Client: My target is large ribosomal subunit protein bL21 from Rickettsia peacockii, and my binder is a nanobody.

Target sequence: MFAVIKAGGKQYKVDRNSIIKVEKIDGELGSKIQFDQVLMIGEYSKPSFIGTPIVKGAVVTAEITNQLKDNKIIVFKKKRRKNYRRKAGHRQELTELKILDITKQ

Starting nanobody: QVQLQESGGGLVQPGGSLRLSCTASESLSSIDTMGWYRQISGKERELVARIYIRYGTIDYSDSVKGRFTITRDNTKNTVYLQMNSLKRGDTAVYYCNALVRREDYSLDIWGQGTQVTVSS

Structure prediction before any mutation:
Amino acid sequence: MFAVIKAGGKQYKVDRNSIIKVEKIDGELGSKIQFDQVLMIGEYSKPSFIGTPIVKGAVVTAEITNQLKDNKIIVFKKKRRKNYRRKAGHRQELTELKILDITKQ
Amino acid sequence: QVQLQESGGGLVQPGGSLRLSCTASESLSSIDTMGWYRQISGKERELVARIYIRYGTIDYSDSVKGRFTITRDNTKNTVYLQMNSLKRGDTAVYYCNALVRREDYSLDIWGQGTQVTVSS
């Protein structure tokens, strides 16, 4: 069983025990997260549920396993896109999550 | 980061009363649910009382129904658990819990726990 979740404007295909990195979530290590923006739940042979746009009653539970910080700033394309600078800060901070469970009521 | 500040535990005789409080570091309007769980020694953590902040719906475990009352004060970002007619079986560590809502997810936050001891 896998799910596709939406978080921070991106989509992630996950199953139990998947490790993903998302934009920073304010929380201590070991904190539990519930994602309710579930776009799809499926099995290997075919998807069981497809959201329009959200699969109602579906929740993906995760645990914060690391808070990551990149001290290096990528400046290459930013010079050509004036003022893109102001939002690039969150590219330096990521949260690592372990997927614990996928449930649907 | 959201923090939960707990207070109000202690030692009380059977039949006595205690009031627990739990204050969130941000507005209750960003919180889906808030309440208490307890851990009796040697057992798993269990729900005691929970309030759904937006709608005011309250869940009590059967073991405390009619004896415990959960209330809130939105101006202080605080919930209270009034515990009356306490029994020796209510002895536990009581943990405040909040399910804090964000745009795409909810974050499960716990207090450090407050000991409640019912003993003569």

How does it sit?

Consultant: Numbering each chain sequentially, the nanobody binds mainly through CDR3. Its Ser106 and Asp108 form backbone-to-backbone hydrogen bonds with the target's Gln34 and Lys32, like one strand pairing with another. Its Tyr105 and Leu107 meet hydrophobic residues, Asp104 lies by the target's Ala7 and Gly8, and Arg101 reaches the target's Asp36. Framework residue Gln1 rests against the target's Asp26 and Gly27. Nothing here has been made or measured; all structures and binding effects are computed.

Client: Take the start as the baseline. What does R101K do to the salt bridge between the binder's Arg101 and the target's Asp36?

Consultant: Predicted binding is sharply reduced, and the mutant has no reliable pose. Lysine keeps the charge, so the bridge probably also depends on arginine's reach and its broad guanidinium group, which can hold both oxygens of a carboxylate.

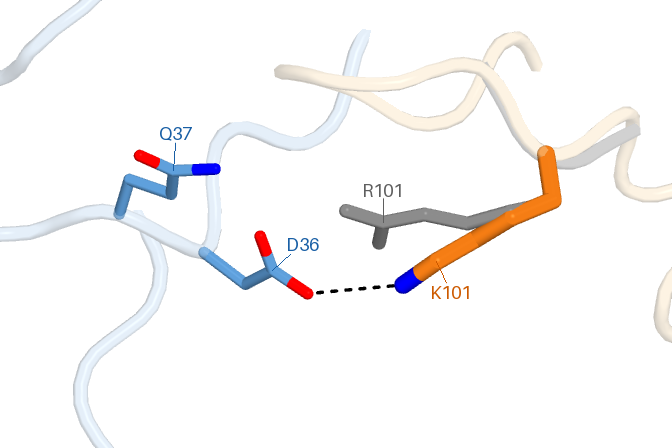
R101K near the target's Asp36 and Gln37, with the old side chain gray, the new one orange and target residues blue. Here and below, any dashes link polar atoms that lie close in one sampled model; the text goes by what most predictions agree on, which may be fewer bonds.

Client: What about D104W? Asp104 touches the target's Ala7 and hydrogen-bonds to the backbone of Gly8.

Consultant: The predicted effect is positive, and this becomes the baseline. Trp104 gives up the hydrogen bond but spreads across the target's Ala7, Gly8, Val22, Glu23, Ile25 and Phe35, while the binder's Leu99 gains contact with Gln34. The indole likely buries a largely nonpolar patch that aspartate left open.

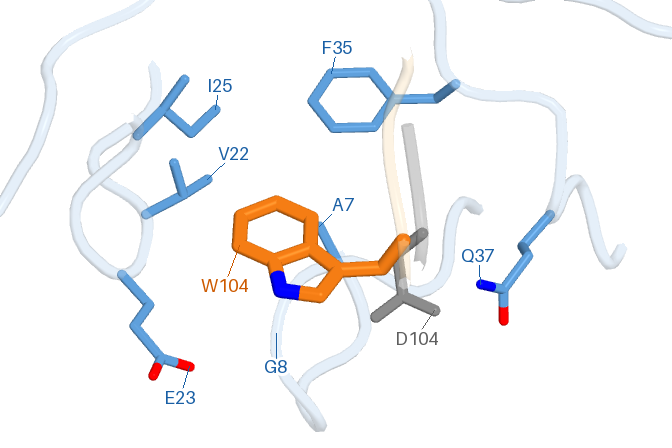
D104W among the target's Ala7, Gly8, Val22, Glu23, Ile25 and Phe35.

Client: Next door, Tyr105 lies against the target's Ile25, Ile33 and Phe35. How does Y105W fare?

Consultant: It ranks far lower in the predictions. Trp105 meets the same residues, but the binder's Leu107 loses touch with the target's Ile33. The bulkier ring may fit awkwardly in a space that tyrosine already fills.

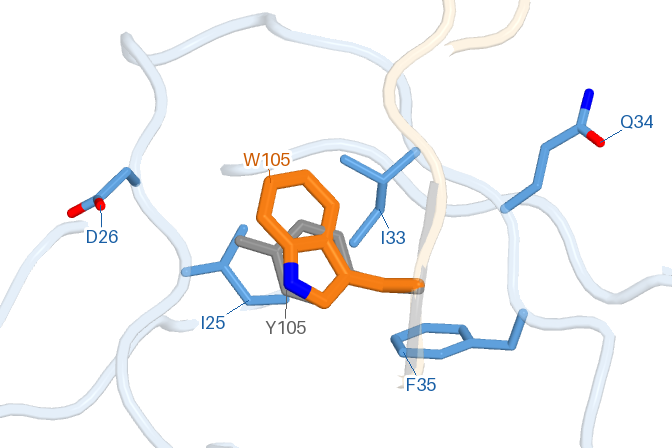
Y105W beside the target's Ile25, Ile33 and Phe35.

Client: And W104S, at the tryptophan covering the patch from the target's Ala7 to Phe35?

Consultant: That swap is computed to be strongly unfavorable. Ser104 only grazes the target's Lys6, Ala7, Gly8, Phe35, Asp36 and Gln37. It seems much too small to replace the surface that the indole buries.

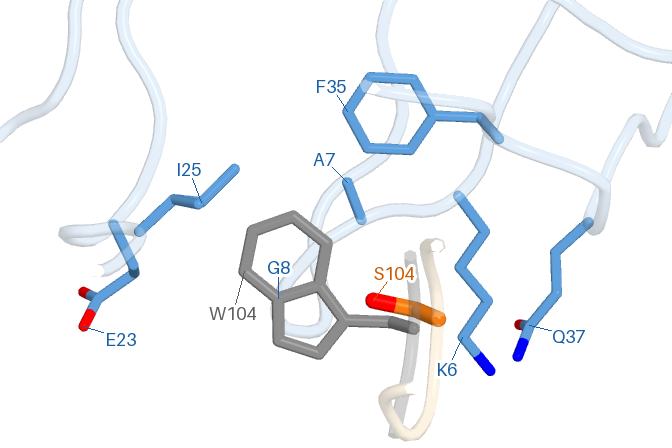
W104S with the target's Lys6, Ala7, Gly8, Phe35 and Gln37.

Client: W104L puts an aliphatic side chain where the indole meets the target's Val22, Ile25 and Phe35. What happens?

Consultant: Predicted binding drops steeply, and no trustworthy pose emerges. Hydrophobicity alone appears insufficient, perhaps because branched leucine lacks the span and flat face of tryptophan.

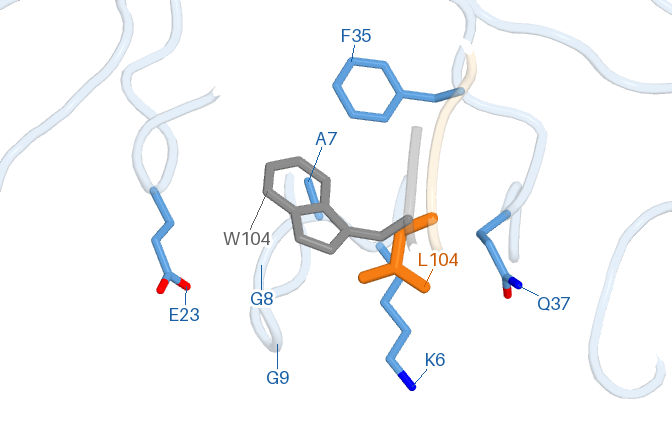
W104L near the target's Ala7, Gly8, Glu23 and Phe35.

Client: How about R101Y, replacing the arginine paired with the target's Asp36?

Consultant: The predicted effect is strongly negative. Tyr101 keeps no consistent contact with the target, and it has no charge to offer Asp36. Taken with lysine, this suggests that both charge and geometry matter here.

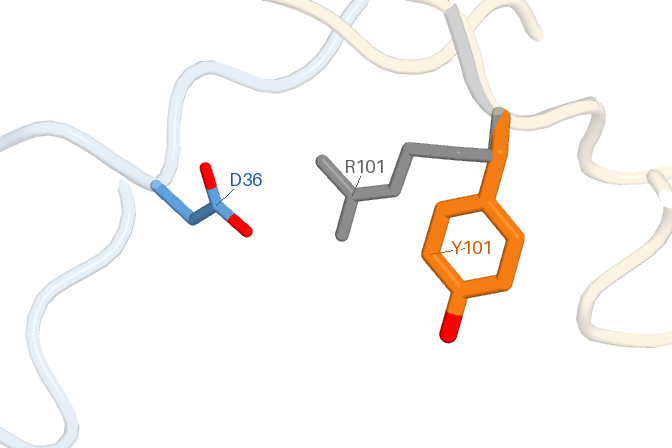
R101Y near the target's Asp36.

Client: Asp108 touches the target's Lys32 and shares a backbone hydrogen bond with it. What does D108N change?

Consultant: Predicted binding is essentially unchanged, so the baseline keeps aspartate. Asn108 preserves both interactions. A main-chain bond can survive a change of side chain, and aspartate's charge apparently adds little.

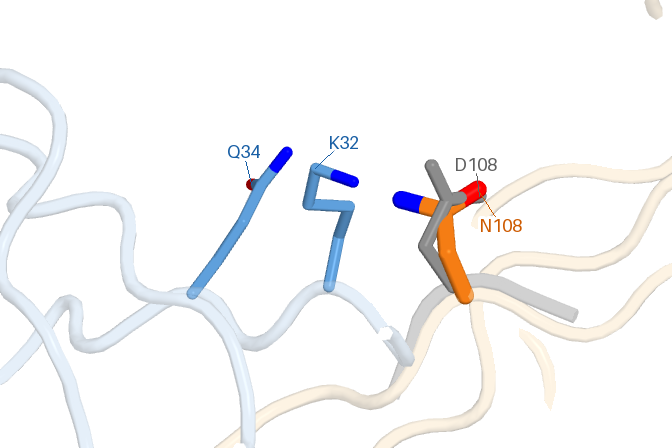
D108N beside the target's Lys32 and Gln34.

Client: Ser106 also bonds through its backbone, to the target's Gln34. What about S106D?

Consultant: This mutant ranks far below the baseline in predicted binding. The backbone bond survives, but Asp106 brings a negative charge close to the target's Asp36. Repulsion is the likely cost, right beside the residue that the binder's Arg101 engages.

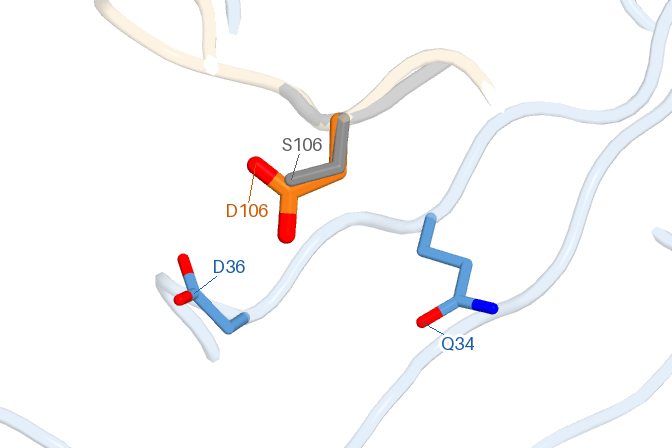
S106D with the target's Gln34 and Asp36.

Client: What does W104F give, with a different aromatic in place of the indole that reaches the target's Val22, Glu23, Ile25 and Phe35?

Consultant: Predicted binding is reduced, though less than with serine or leucine. Phe104 contacts the target's Ala7, Gly8 and Gln37 but misses the residues you name. A single ring probably cannot span the whole patch.

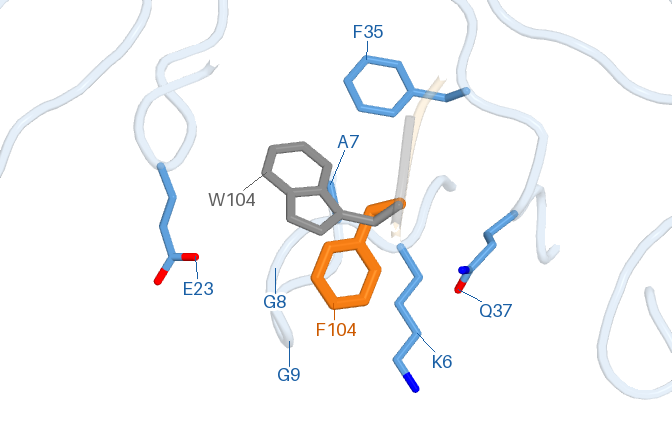
W104F near the target's Ala7, Gly8, Phe35 and Gln37.

Client: Leu107 leans on the target's Ile33. How does L107I do?

Consultant: Predicted binding is improved, and the swap joins Trp104 in the baseline. Ile107 keeps Ile33 and adds the target's Ser31. Branching nearer the backbone may fit this surface more closely, and it also tends to favor the extended shape that strand pairing needs.

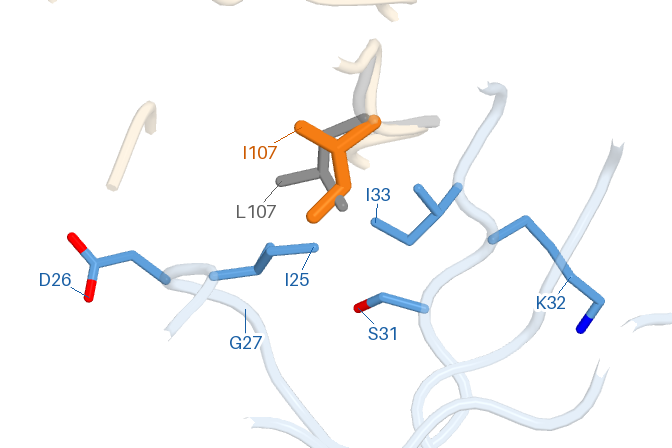
L107I beside the target's Ser31, Lys32 and Ile33.

Client: In this baseline, Asp108 has just its backbone bond to the target's Lys32. What about D108E?

Consultant: The swap is computed to be favorable and is carried forward. Glu108 retains the bond and also lies against Lys32. Since asparagine made no difference earlier and no salt bridge appears, the extra length is a likelier explanation than charge.

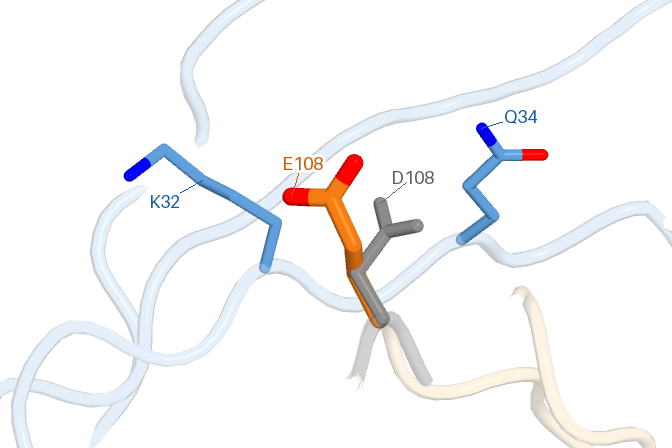
D108E with the target's Lys32 and Gln34.

Client: And Y105Q, where the tyrosine ring meets the target's Ile25, Ile33 and Phe35?

Consultant: Here the predicted effect is large and negative, with no dependable pose. A flexible, polar glutamine presumably cannot cover that hydrophobic cluster as a ring does.

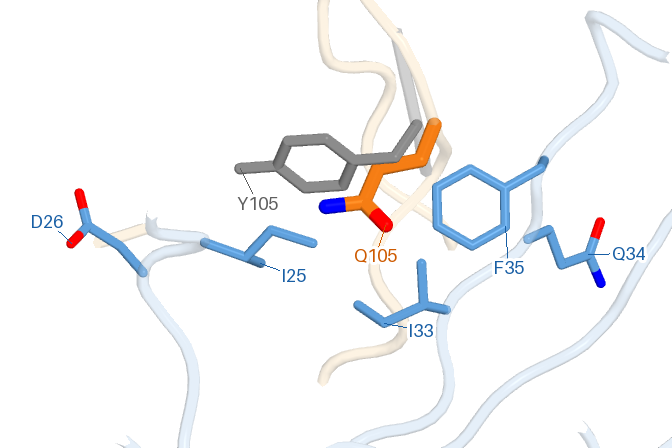
Y105Q, laid onto the baseline's pose, near the target's Ile25, Ile33 and Phe35.

Client: What does S106T do at the serine whose backbone pairs with the target's Gln34?

Consultant: The predictions rank it about level, so serine stays. Thr106 holds the backbone bond, although the binder's Leu99 no longer touches Gln34 and its Glu108 loses the packing against Lys32. A small neutral side chain seems acceptable here, and those peripheral losses have no evident net cost.

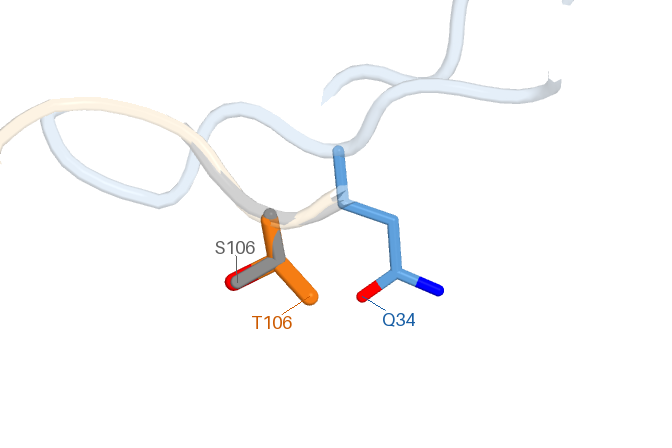
S106T beside the target's Gln34.

Client: How does Y105W fare with Ile107 and Glu108 in place? Tyr105 still sits against the target's Ile25, Ile33 and Phe35.

Consultant: Predicted binding is reduced, though less severely than before. Trp105 reaches the same residues, and this time no neighboring contact is lost. The contacts therefore don't explain the drop; a poorer ring shape or the missing hydroxyl could contribute.

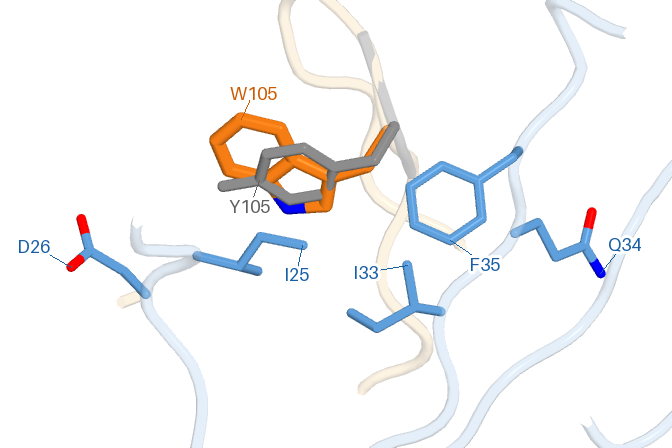
Y105W in the Ile107 and Glu108 background, with the target's Ile25, Ile33 and Phe35.

Client: What about Y105D, at the tyrosine facing that same Ile25, Ile33 and Phe35 cluster?

Consultant: It is computed to be highly unfavorable, and the binder finds no convincing pose. Aspartate removes the ring and offers a charge to a nonpolar surface, where shedding its water would likely be costly.

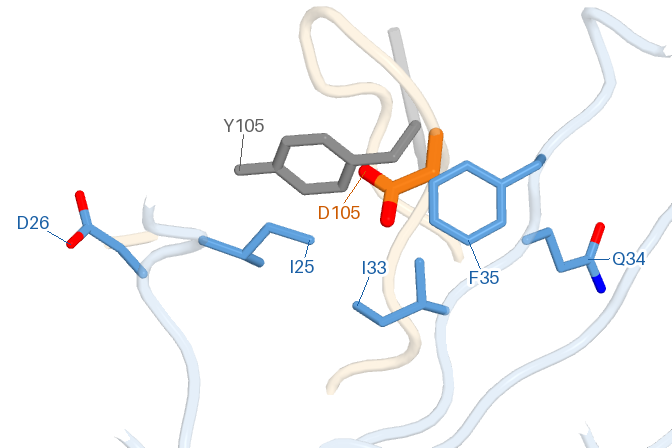
Y105D, laid onto the baseline's pose, near the target's Ile25, Ile33 and Phe35.

Client: W104D restores the starting residue where tryptophan spans the target's Ala7, Gly8, Val22, Glu23, Ile25 and Phe35. What is the result?

Consultant: The mutant ranks lower in predicted binding. Asp104 returns to touching Ala7 and hydrogen-bonding to the backbone of Gly8. The binder's Gln1 regains contact with the target's Gly27, while Glu108 loses its packing against Lys32. The hydrogen bond may explain why aspartate suffers less than serine or leucine did, but it seems worth less than the indole's coverage.

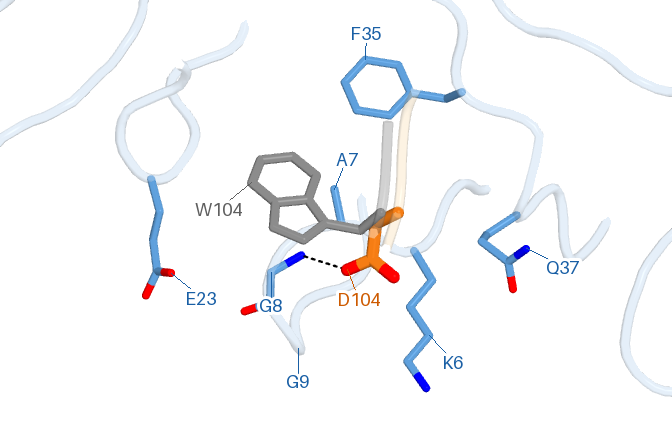
W104D near the target's Ala7, Gly8, Glu23 and Phe35.

Client: Which design comes out best overall?

Consultant: The one carrying D104W+L107I+D108E. Its predicted binding is greatly improved over the start, and its interface is modelled with confidence.

Final nanobody: QVQLQESGGGLVQPGGSLRLSCTASESLSSIDTMGWYRQISGKERELVARIYIRYGTIDYSDSVKGRFTITRDNTKNTVYLQMNSLKRGDTAVYYCNALVRREWYSIEIWGQGTQVTVSS

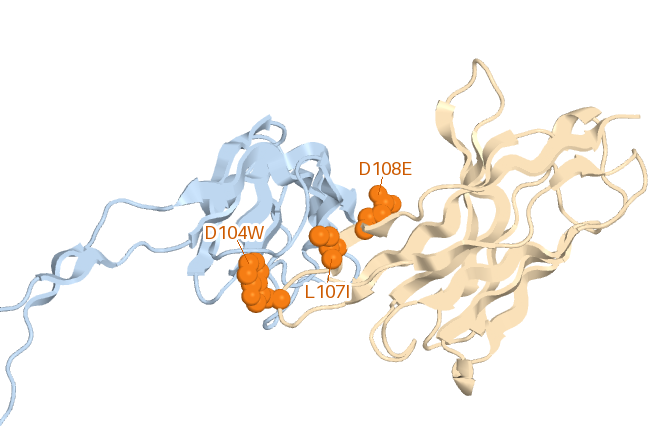
The final complex, with the target pale blue, the binder pale orange and the side chains that differ from the start as orange spheres.

Client: So what does this target want from a binder?

Consultant: The predictions favor a CDR3 that pairs its backbone with the target's Lys32 and Gln34 while covering the hydrophobic surface alongside. At binder position 104 they favor tryptophan, broad enough to reach from Ala7 and Gly8 to Val22, Ile25 and Phe35. At 105 they favor tyrosine against Ile25, Ile33 and Phe35, and at 101 arginine for the salt bridge to Asp36.

Along the paired stretch, they prefer a small neutral residue at 106, serine or threonine, with isoleucine at 107 against the target's Ser31 and Ile33, and glutamate at 108 along Lys32.

They argue against smaller side chains at 104, glutamine, aspartate or the larger tryptophan at 105, and a negative charge at 106 near the target's Asp36. At 101 they disfavor tyrosine and even lysine, so matching the charge is not expected to be enough.